Student: I'd like to start with the surface this binder covers. The target is a thioesterase, possibly just one domain of it, and the binder is a small helical protein lying mainly across target helices, with a strand and a loop at the edge.
Target sequence: MKITPKRINLFMLCNLPLAFLGGVRVYSLTNAAAVVKIKHKWINQNPFKSMFWAAQGMAAEMSTGILIMNAIECSKEKVSMLVTHQEAKFFKKAIGKIMFTCAGGKEISEAIRISKETKEGQRVVLISEGKNENGVVVSSFSFEWSLKVK
Starting binder: DNPLKELMDIFAEALDLLSEMLDEDISPKDLKRAAKVLEFMAYFLIFLGENADDEQKERFRELAKRFIEVATRFAEKNGLDISSEIFSFLKKF

Computed backbone of the complex, before any changes:
């Protein structure tokens, strides 16, 4: 799979309809970082006129997952990937457009390299911060991923 | 806060993605997945048409025309089978 925002959004429509209907959209992807956008809308609201925590979680996880998928593609290795732990902190109501950024590309590449050399699984913890249109962090997610070169 | 408008926005985005997919080389696996999405979208379009108010009718007609165009291209390219009853309903627009 060649990795572009449009191809991932098409993949999401076809394979992750919950995320697509919830408004999760990949905004940008480089080797270093992924940005996933989501707008607060009726379909992803909570009863308090802001974005449901799970919608934020889907966008945050997507930002970490697509960065891993890109690193796997670049490595040309077969790599299994699995979330093994998550935590979240919520600082402000998520209203408007929220951008979830994961900048852990280097950590992922290092984990894949070590897994290839050792033939063992590696755990990497990736942070995704959700920022509103004023640049204010509204939530922060941490995801632990298990990666293993096959 | 307009649920039907949001649903029309999502529908339009899905059409854009599927239309762009047709401009590229398409694997049989991706085409099969897209066909299932298109089938669902046909039923979804019927729902949108039945619930569009006067303000939304023009947008609905635009979406219906775009859906028919995209679905026709899929059918021509890969023998997509969309229910004739759904197409008959959509041709009213």
């Amino acid at each position: 799979m060649k990795i572009t925002p449009k191809r991932i959004n098409l993949f999401m429509l076809c394979n992750l309809p919950l995320a697509f209907l919830g408004g999760v959209r990949v905004y940008s992807l480089t080797n270093a970082a992924a940005v996933v956008k989501i707008k607060h809308k009726w379909i992803n609201q909570n009863p308090f006129k802001s974005m449901f925590w799970a919608a934020q979680g889907m966008a945050a996880e997507m930002s970490t997952g697509i960065l891993i998928m890109n690193a796997i593609e670049c490595s040309k290795e077969k790599v299994s990937m699995l979330v093994t732990h998550q935590e979240a902190k919520f600082f402000k109501k998520a209203i408007g457009k929220i951008m979830f950024t994961c900048a852990g590309g280097k950590e992922i590449s290092e984990a894949i390299r070590i897994s290839k050399e050792t033939k063992e699984g590696q755990r990497v913890v990736l942070i995704s911060e959700g920022k509103n249109e004023n640049g204010v962090v509204v939530s922060s997610f941490s995801f632990e991923w298990s990666l293993k070169v096959k | 806060d307009n649920p039907l408008k949001e649903l029309m926005d999502i529908f339009a985005e899905a059409l854009d993605l599927l239309s762009e997919m047709l401009d590229e080389d398409i694997s049989p696996k991706d085409l099969k997945r897209a066909a299932k999405v298109l089938e669902f979208m046909a039923y979804f379009l019927i729902f949108l048409g039945e619930n569009a108010d006067d303000e939304q009718k023009e947008r609905f007609r635009e979406l219906a025309k775009r859906f028919i165009e995209v679905a026709t291209r899929f059918a021509e390219k890969n023998g997509l089978d969309i229910s004739s009853e759904i197409f008959s309903f959509l041709k009213k627009f």
What does that surface look like?

Tutor: It is a greasy strip with a positive rim. The target's Leu10, Leu13, Cys14 and Phe20 form the middle, Asn9 and Asn15 add polar spots, and Lys6, Arg7, Arg25 and Lys41 bring positive charge. Trp42 and Ile43 sit in the loop. The binder's helix 1 covers most of this, and its helix 2 reaches Cys14 and Asn15. Every structure and verdict we discuss is a prediction model's reading of the interface, not a laboratory measurement.

Student: Take Pro3Ala first. Pro3 is near the start of the binder's helix 1 and rests against the target's Trp42. Does the change favour or disfavour binding?

Tutor: It is predicted to disfavour binding, so Pro3 stays. Ala3 still touches Trp42, but the binder's Leu18 loses its contact with the target's Leu13. Alanine is smaller and probably offers the tryptophan less surface.

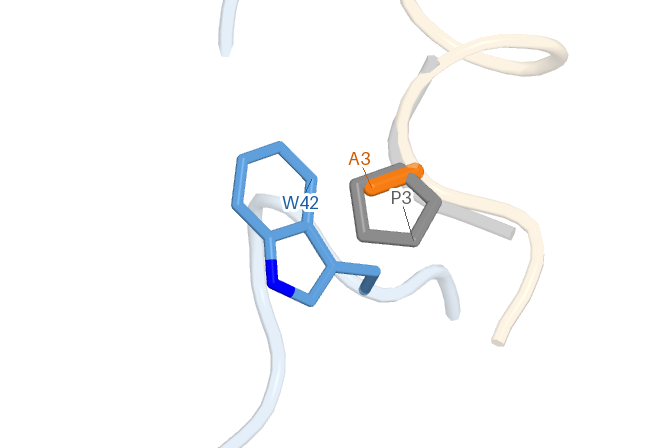
Close-up of Pro3Ala beside the target's Trp42, with the old side chain gray, the new one orange and the target blue. Here and below, any dashes link polar atoms that lie close in one sampled model; the description keeps to bonds found in a majority of the models.

Student: Next is Val37Asn, on the binder's helix 2. Val37 lies against the target's Leu13 and Cys14. Is this mutant likely to strengthen binding?

Tutor: Probably not; the prediction is neutral, and the working design keeps Val37. Asn37 still meets Cys14 but lets go of Leu13. A polar side chain is likely a poorer partner for leucine, though here the loss hardly matters.

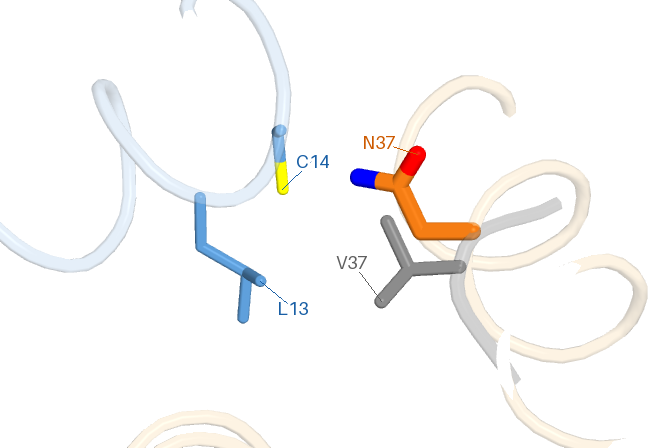
Close-up of Val37Asn, with the target's Leu13 and Cys14.

Student: Leu7 on helix 1 makes only light contact with the target's Trp42 and Ile43. Is it true that Leu7Asn would leave binding unaffected?

Tutor: No, predicted binding drops sharply, and Leu7 stays. The model no longer settles on a reliable placement for the binder, so there are no new contacts to read. Asparagine puts polarity where a greasy side chain sat, which may be the trouble, but such light contacts don't fully explain so large a fall.

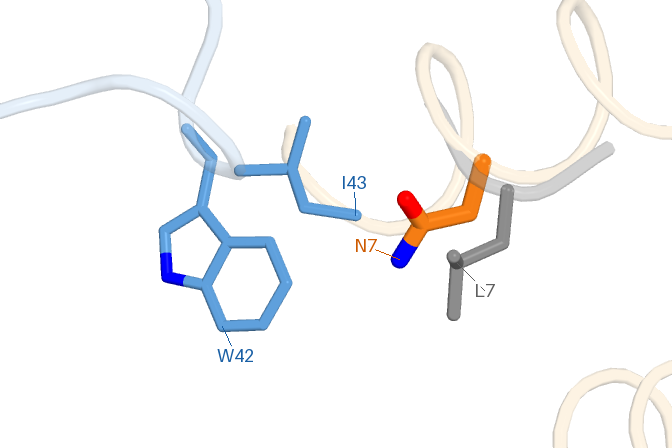
Close-up of Leu7Asn, with the target's Trp42 and Ile43.

Student: Now a triple mutant, Asp1Phe + Ala14Tyr + Leu17Ile. Asp1, in the loop before helix 1, grazes the target's Trp42. Ala14 sits against Leu13, and Leu17 reaches Asn9, Leu10 and Phe20. Stronger binder, weaker binder or no change?

Tutor: Weaker binder, by a large predicted margin, so none of the three is kept. The binder's placement becomes unreliable again. Tyrosine is far bulkier than alanine and may not fit against Leu13, but this mutant can't tell us which change does the damage.

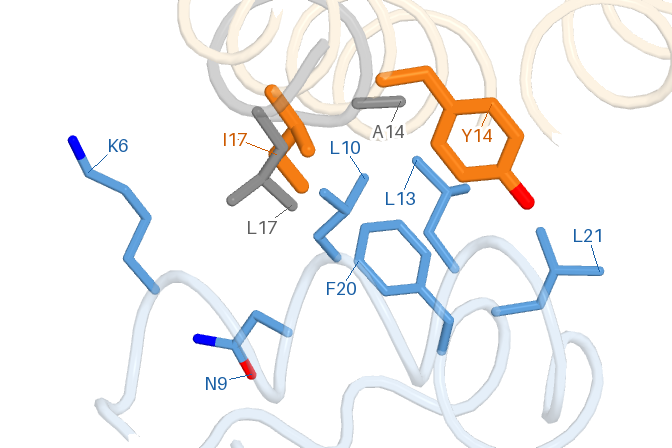
Close-up of Leu17Ile and Ala14Tyr, with target residues including Leu10, Leu13 and Phe20.

Student: Another triple: Glu6Arg + Leu17Val + Glu20Ile, all on helix 1. Glu6 touches the target's Lys41 and Trp42, and its side chain hydrogen-bonds to the backbone of Trp42 and Ile43. Leu17 covers Asn9, Leu10 and Phe20, while Glu20 forms a salt bridge with Lys6. How would you comment on its effect?

Tutor: The model expects it to disfavour binding strongly, and the working design stays as it was. No dependable interface remains to inspect. Arg6 would bring positive charge close to the target's Lys41, a plausible source of repulsion, but the three effects can't be separated.

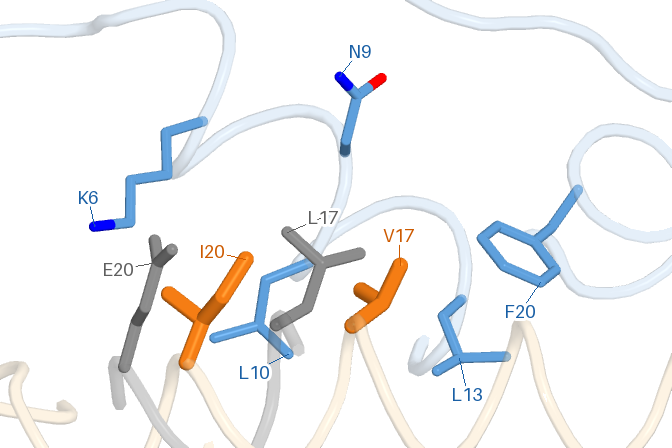
Close-up of Leu17Val and Glu20Ile, with target residues including Lys6, Leu10 and Phe20.

Student: Then consider position 6 alone, with Glu6Gln. The old contacts are the ones I just gave: Lys41, Trp42 and the loop backbone. Is it likely to strengthen binding?

Tutor: No, it probably weakens it. The predicted loss is plain, and Glu6 stays. The binder's position is again uncertain, so the fate of the hydrogen bonds can't be read. Glutamine is close to glutamate in size but has no negative charge, so the likely cost is a lost attraction to Lys41.

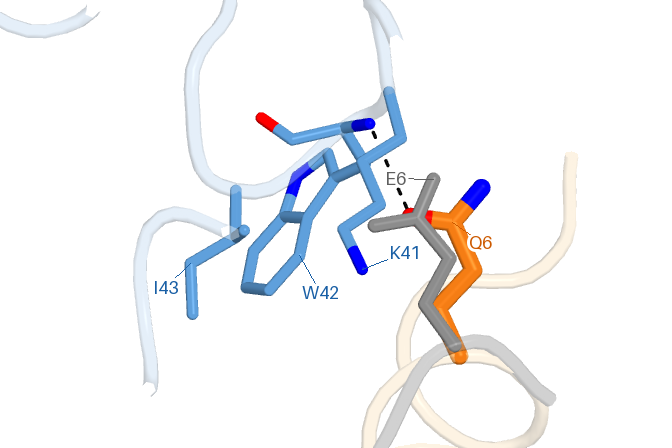
Close-up of Glu6Gln, with the target's Lys41, Trp42 and Ile43.

Student: Ala34 on helix 2 has no steady contact with the target. Would Ala34Ile leave binding unaffected?

Tutor: Yes, essentially unaffected in the prediction, and the change isn't carried forward. Ile34 just reaches the target's Cys14. Meanwhile the binder's Leu17 loses touch with Leu10, and its Leu18 with Leu13. The larger side chain's small gain may simply be offset by those losses.

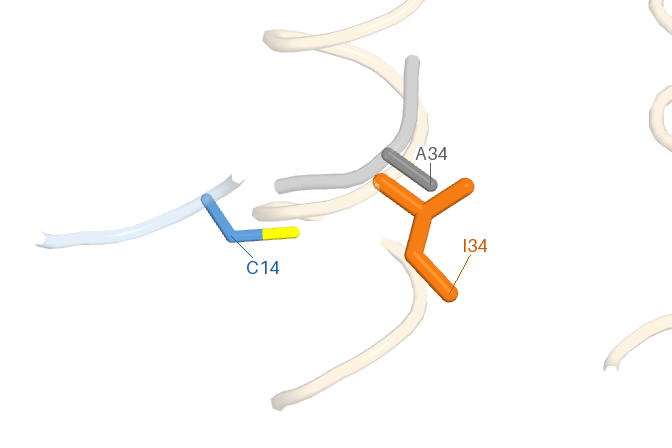
Close-up of Ala34Ile, with the target's Cys14.

Student: Arg33, also on helix 2, lies against the target's Asn15 and hydrogen-bonds to it. Which bin for Arg33Asn: stronger, weaker or no change?

Tutor: Stronger binder, as modelled, by a plain margin. Asn33 joins the working design. It keeps a hydrogen bond to Asn15 and now rests against Cys14, although the binder's Val37 gives up its own contact with Cys14. A shorter, uncharged side chain probably suits this spot beside a cysteine better than a long, charged one.

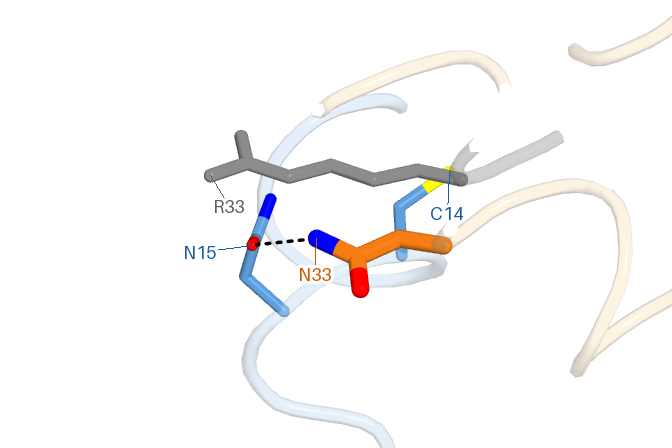
Close-up of Arg33Asn, with the target's Cys14 and Asn15.

Student: With Asn33 in place, Ala14 touches both Leu13 and Phe20 of the target. Does Ala14Phe favour binding?

Tutor: It is expected to disfavour binding, and heavily, so Ala14 remains. The model loses confidence in where the binder sits. Phenylalanine is greasy, like its neighbours, so size is the likelier problem: there seems to be little room between helix 1 and the target here.

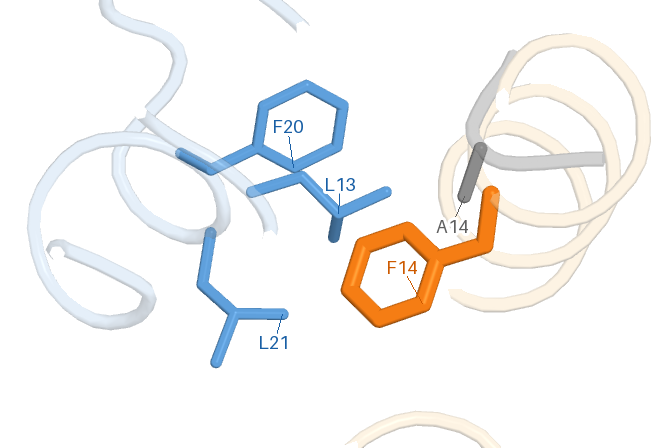
Close-up of Ala14Phe, with the target's Leu13, Phe20 and Leu21.

Student: What about Glu6Met + Leu7Ala + Ala14Lys? Glu6 holds the loop at Lys41, Trp42 and Ile43, Leu7 brushes Trp42 and Ile43, and Ala14 meets Leu13 and Phe20. Is that likely to strengthen binding?

Tutor: No, the predicted effect is a large weakening, and all three old residues stay. No trustworthy interface survives. Met6 lacks the negative charge and Lys14 is long and charged, so either could hurt, but the mutant doesn't show how the blame divides.

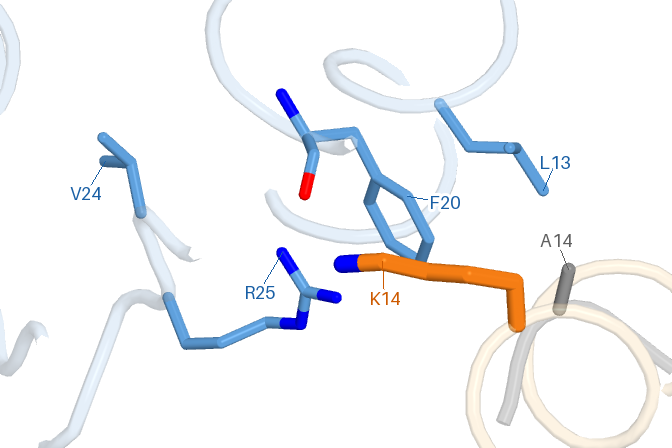
Close-up of Ala14Lys, laid onto the earlier design's pose, with target residues including Leu13, Phe20 and Arg25.

Student: Glu20, on helix 1, has its salt bridge with the target's Lys6. Would Glu20Phe leave binding unaffected?

Tutor: No, predicted binding rises, plainly, and Phe20 enters the working design. The salt bridge goes, but the binder's Phe20 spreads over the target's Lys6, Arg7 and Leu10. Glu6 also loses its hydrogen bond to the backbone of Ile43. A broad aromatic ring can lie against both leucine and positively charged side chains, which probably outweighs the lost charge pair.

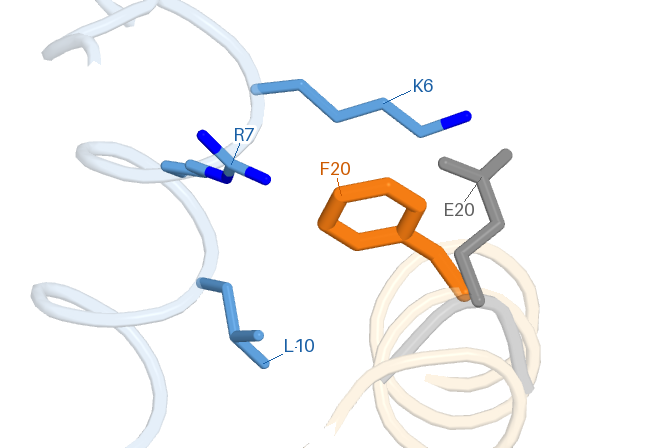
Close-up of Glu20Phe, with the target's Lys6, Arg7 and Leu10.

Student: Sort this triple for me: Ile10Val + Asp30Thr + Lys92Leu. Ile10, on helix 1, touches the target's Phe20. Asp30, on helix 2, and Lys92, on helix 4, have no steady target contact.

Tutor: Stronger binder, in the model's view, again by a plain margin, and all three changes are carried forward. Val10 still touches Phe20. Thr30 now rests against Cys14 and hydrogen-bonds to Asn15, while Asn33 gains a hydrogen bond to the backbone of Cys14. Leu92 still touches nothing on the target. The new contacts gather around Thr30, a small, uncharged residue, but the gain belongs to the set until something separates it.

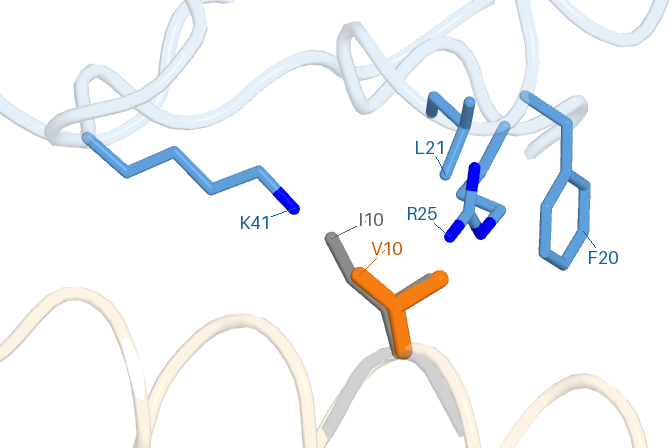
Close-up of Ile10Val, with target residues including Phe20 and Leu21.

Student: Thr30Asp would do some separating, since it returns one position to its starting residue. Thr30 has the contacts with Cys14 and Asn15 you just described. Does the change favour or disfavour binding?

Tutor: It is predicted to disfavour binding, by a plain margin, so Thr30 stays. Asp30 only skims Asn15, and Asn33 loses its hydrogen bond to the backbone of Cys14. So threonine does appear to contribute to the earlier gain, though the shares of Val10 and Leu92 remain unknown. A negative charge is probably a poor match for the greasy side of Cys14.

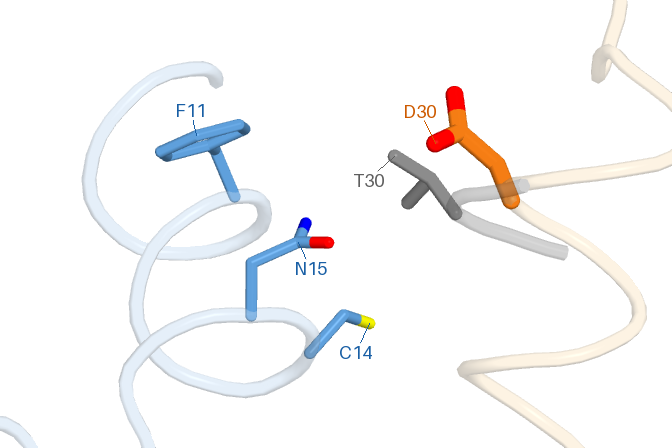
Close-up of Thr30Asp, with the target's Phe11, Cys14 and Asn15.

Student: Glu24 sits in the loop after helix 1 and forms a salt bridge with the target's Arg7. Is Glu24Ile likely to strengthen binding?

Tutor: Probably not; the model calls it neutral, and Glu24 is kept. Ile24 gives up the salt bridge but lies against Arg7 instead. Greasy contact with the long arginine side chain may make up for the lost charge pairing.

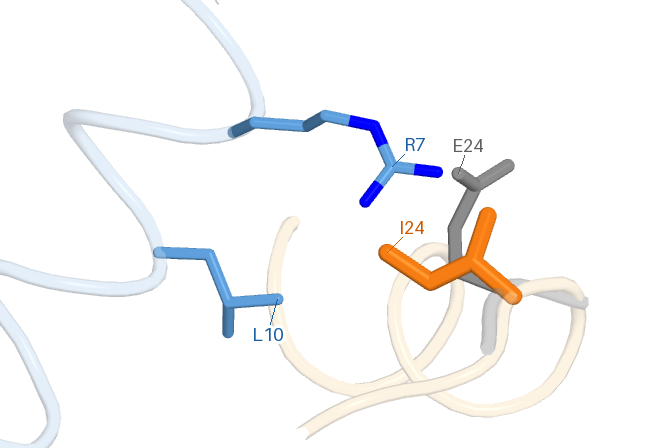
Close-up of Glu24Ile, with the target's Arg7 and Leu10.

Student: Next, Val37Asn + Glu69Ser + Phe93Tyr. Val37 now rests against Leu13 only. Glu69, on helix 3, and Phe93, in the end loop, have no steady target contact. Is it true that binding would be unaffected?

Tutor: No, binding is predicted to drop a long way, and the working design doesn't change. Asn37 hydrogen-bonds to the backbone of Leu13, but Thr30 loses Cys14 and Asn15, and Asn33 loses its bond to the backbone of Cys14. Ser69 and Tyr93 still don't touch the target. Polar Asn37 may suit Leu13's side chain poorly, but the three changes arrive together.

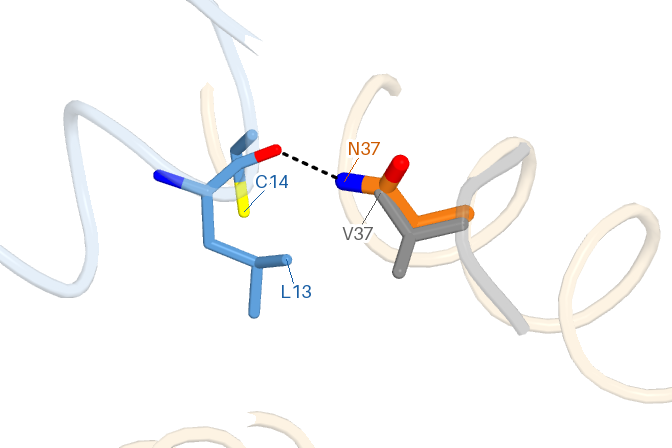
Close-up of Val37Asn, with the target's Leu13 and Cys14.

Student: Back to position 34, with Ala34Gly. Ala34 now just grazes the target's Cys14. Which bin?

Tutor: Weaker binder, by a large predicted margin, so Ala34 stays. Gly34 grazes Cys14 just as alanine does, but Thr30 loses its hydrogen bond to Asn15, and Asn33 its bond to the backbone of Cys14. Glycine makes helices more flexible, so helix 2 may hold those neighbours less steadily.

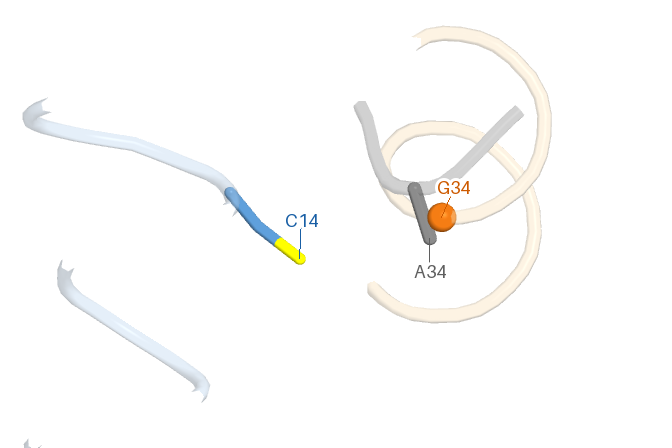
Close-up of Ala34Gly, with the target's Cys14.

Student: How about Val37Asn + Phe47Asp + Phe93Tyr? Val37 lies against Leu13, while Phe47, on helix 2, and Phe93 have no steady target contact.

Tutor: The prediction strongly disfavours binding, and none of it is kept. Asn37 hydrogen-bonds to the backbone of Leu13 and Cys14, Glu6 regains its bond to the backbone of Ile43, and Glu13 settles against Arg25. Against that, Leu17 loses Leu10 and Leu13, and Leu18 loses Leu13. Less greasy contact is a likely cost, but no single change can be blamed.

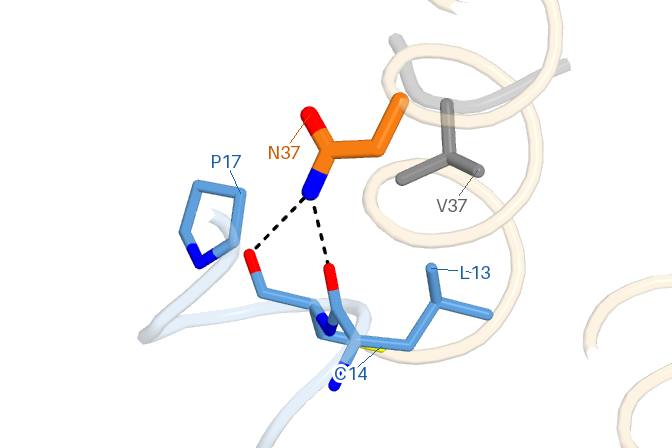
Close-up of Val37Asn, with the target's Leu13, Cys14 and Pro17.

Student: Then Val37Asn alone, in the present working design, where Val37 touches Leu13. Is it likely to strengthen binding?

Tutor: No, it probably weakens it, and by a lot, so Val37 stays. Asn37 only skims Leu13 and Cys14. Leu17 loses Leu13, the binder's Phe20 loses Leu10, and Thr30 loses Cys14. Polar asparagine is likely a poor replacement for valine beside leucine. Yet the same change is predicted neutral in the starting design, and the contacts don't fully explain the difference.

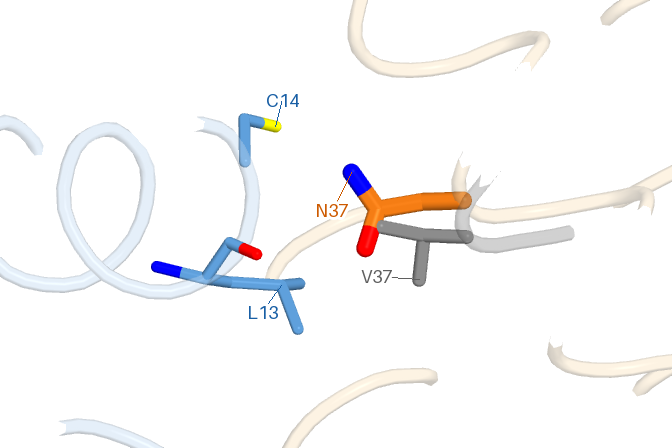
Close-up of Val37Asn, with the target's Leu13 and Cys14.

Student: Which design stands as the overall best, and how does it differ from the start?

Tutor: The one carrying Ile10Val, Glu20Phe, Asp30Thr, Arg33Asn and Lys92Leu. It is predicted to be far better than the starting design, with a confidently modelled interface.
Final binder: DNPLKELMDVFAEALDLLSFMLDEDISPKTLKNAAKVLEFMAYFLIFLGENADDEQKERFRELAKRFIEVATRFAEKNGLDISSEIFSFLKLF

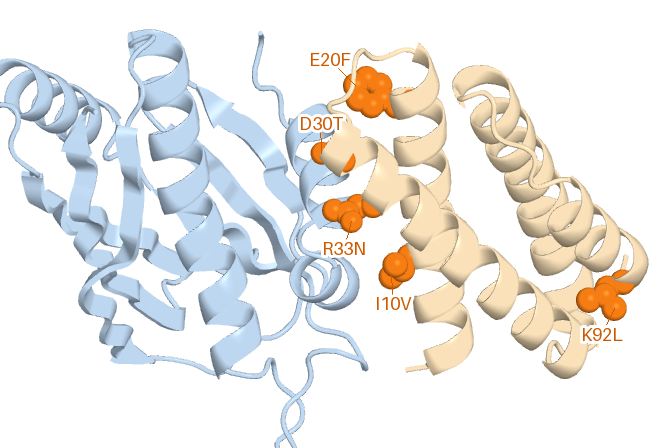
The whole final complex, target pale blue and binder pale orange, with the side chains that differ from the start as orange spheres.

Student: So what does this target want from a binder?

Tutor: Along helix 1, the predictions favour a negative charge at position 6, facing Lys41 and the loop backbone; even glutamine does worse. They favour proline over alanine at 3 and a greasy residue over asparagine at 7. Position 14 should stay small: phenylalanine alone fails, while tyrosine and lysine fail only in company. Position 20 rewards a large aromatic over Lys6, Arg7 and Leu10. Isoleucine there is seen only in a failed group, so it remains unjudged.

Student: And the rest?

Tutor: Leu17 touches Asn9, Leu10, Leu13 and Phe20, so a greasy side chain looks sensible, but its replacements are tested only alongside other changes. On helix 2, small, uncharged residues that can hydrogen-bond are favoured near Cys14 and Asn15: threonine over aspartate at 30, asparagine over arginine at 33. Position 34 accepts alanine, and isoleucine in the starting design, but not glycine in the later one. Valine is the safer choice at 37, above all once the other improvements are in place. Position 24 tolerates either glutamate or isoleucine beside Arg7. What to avoid, then, is bulk at 14, lost charge at 6, polarity at 7, and glycine at 34.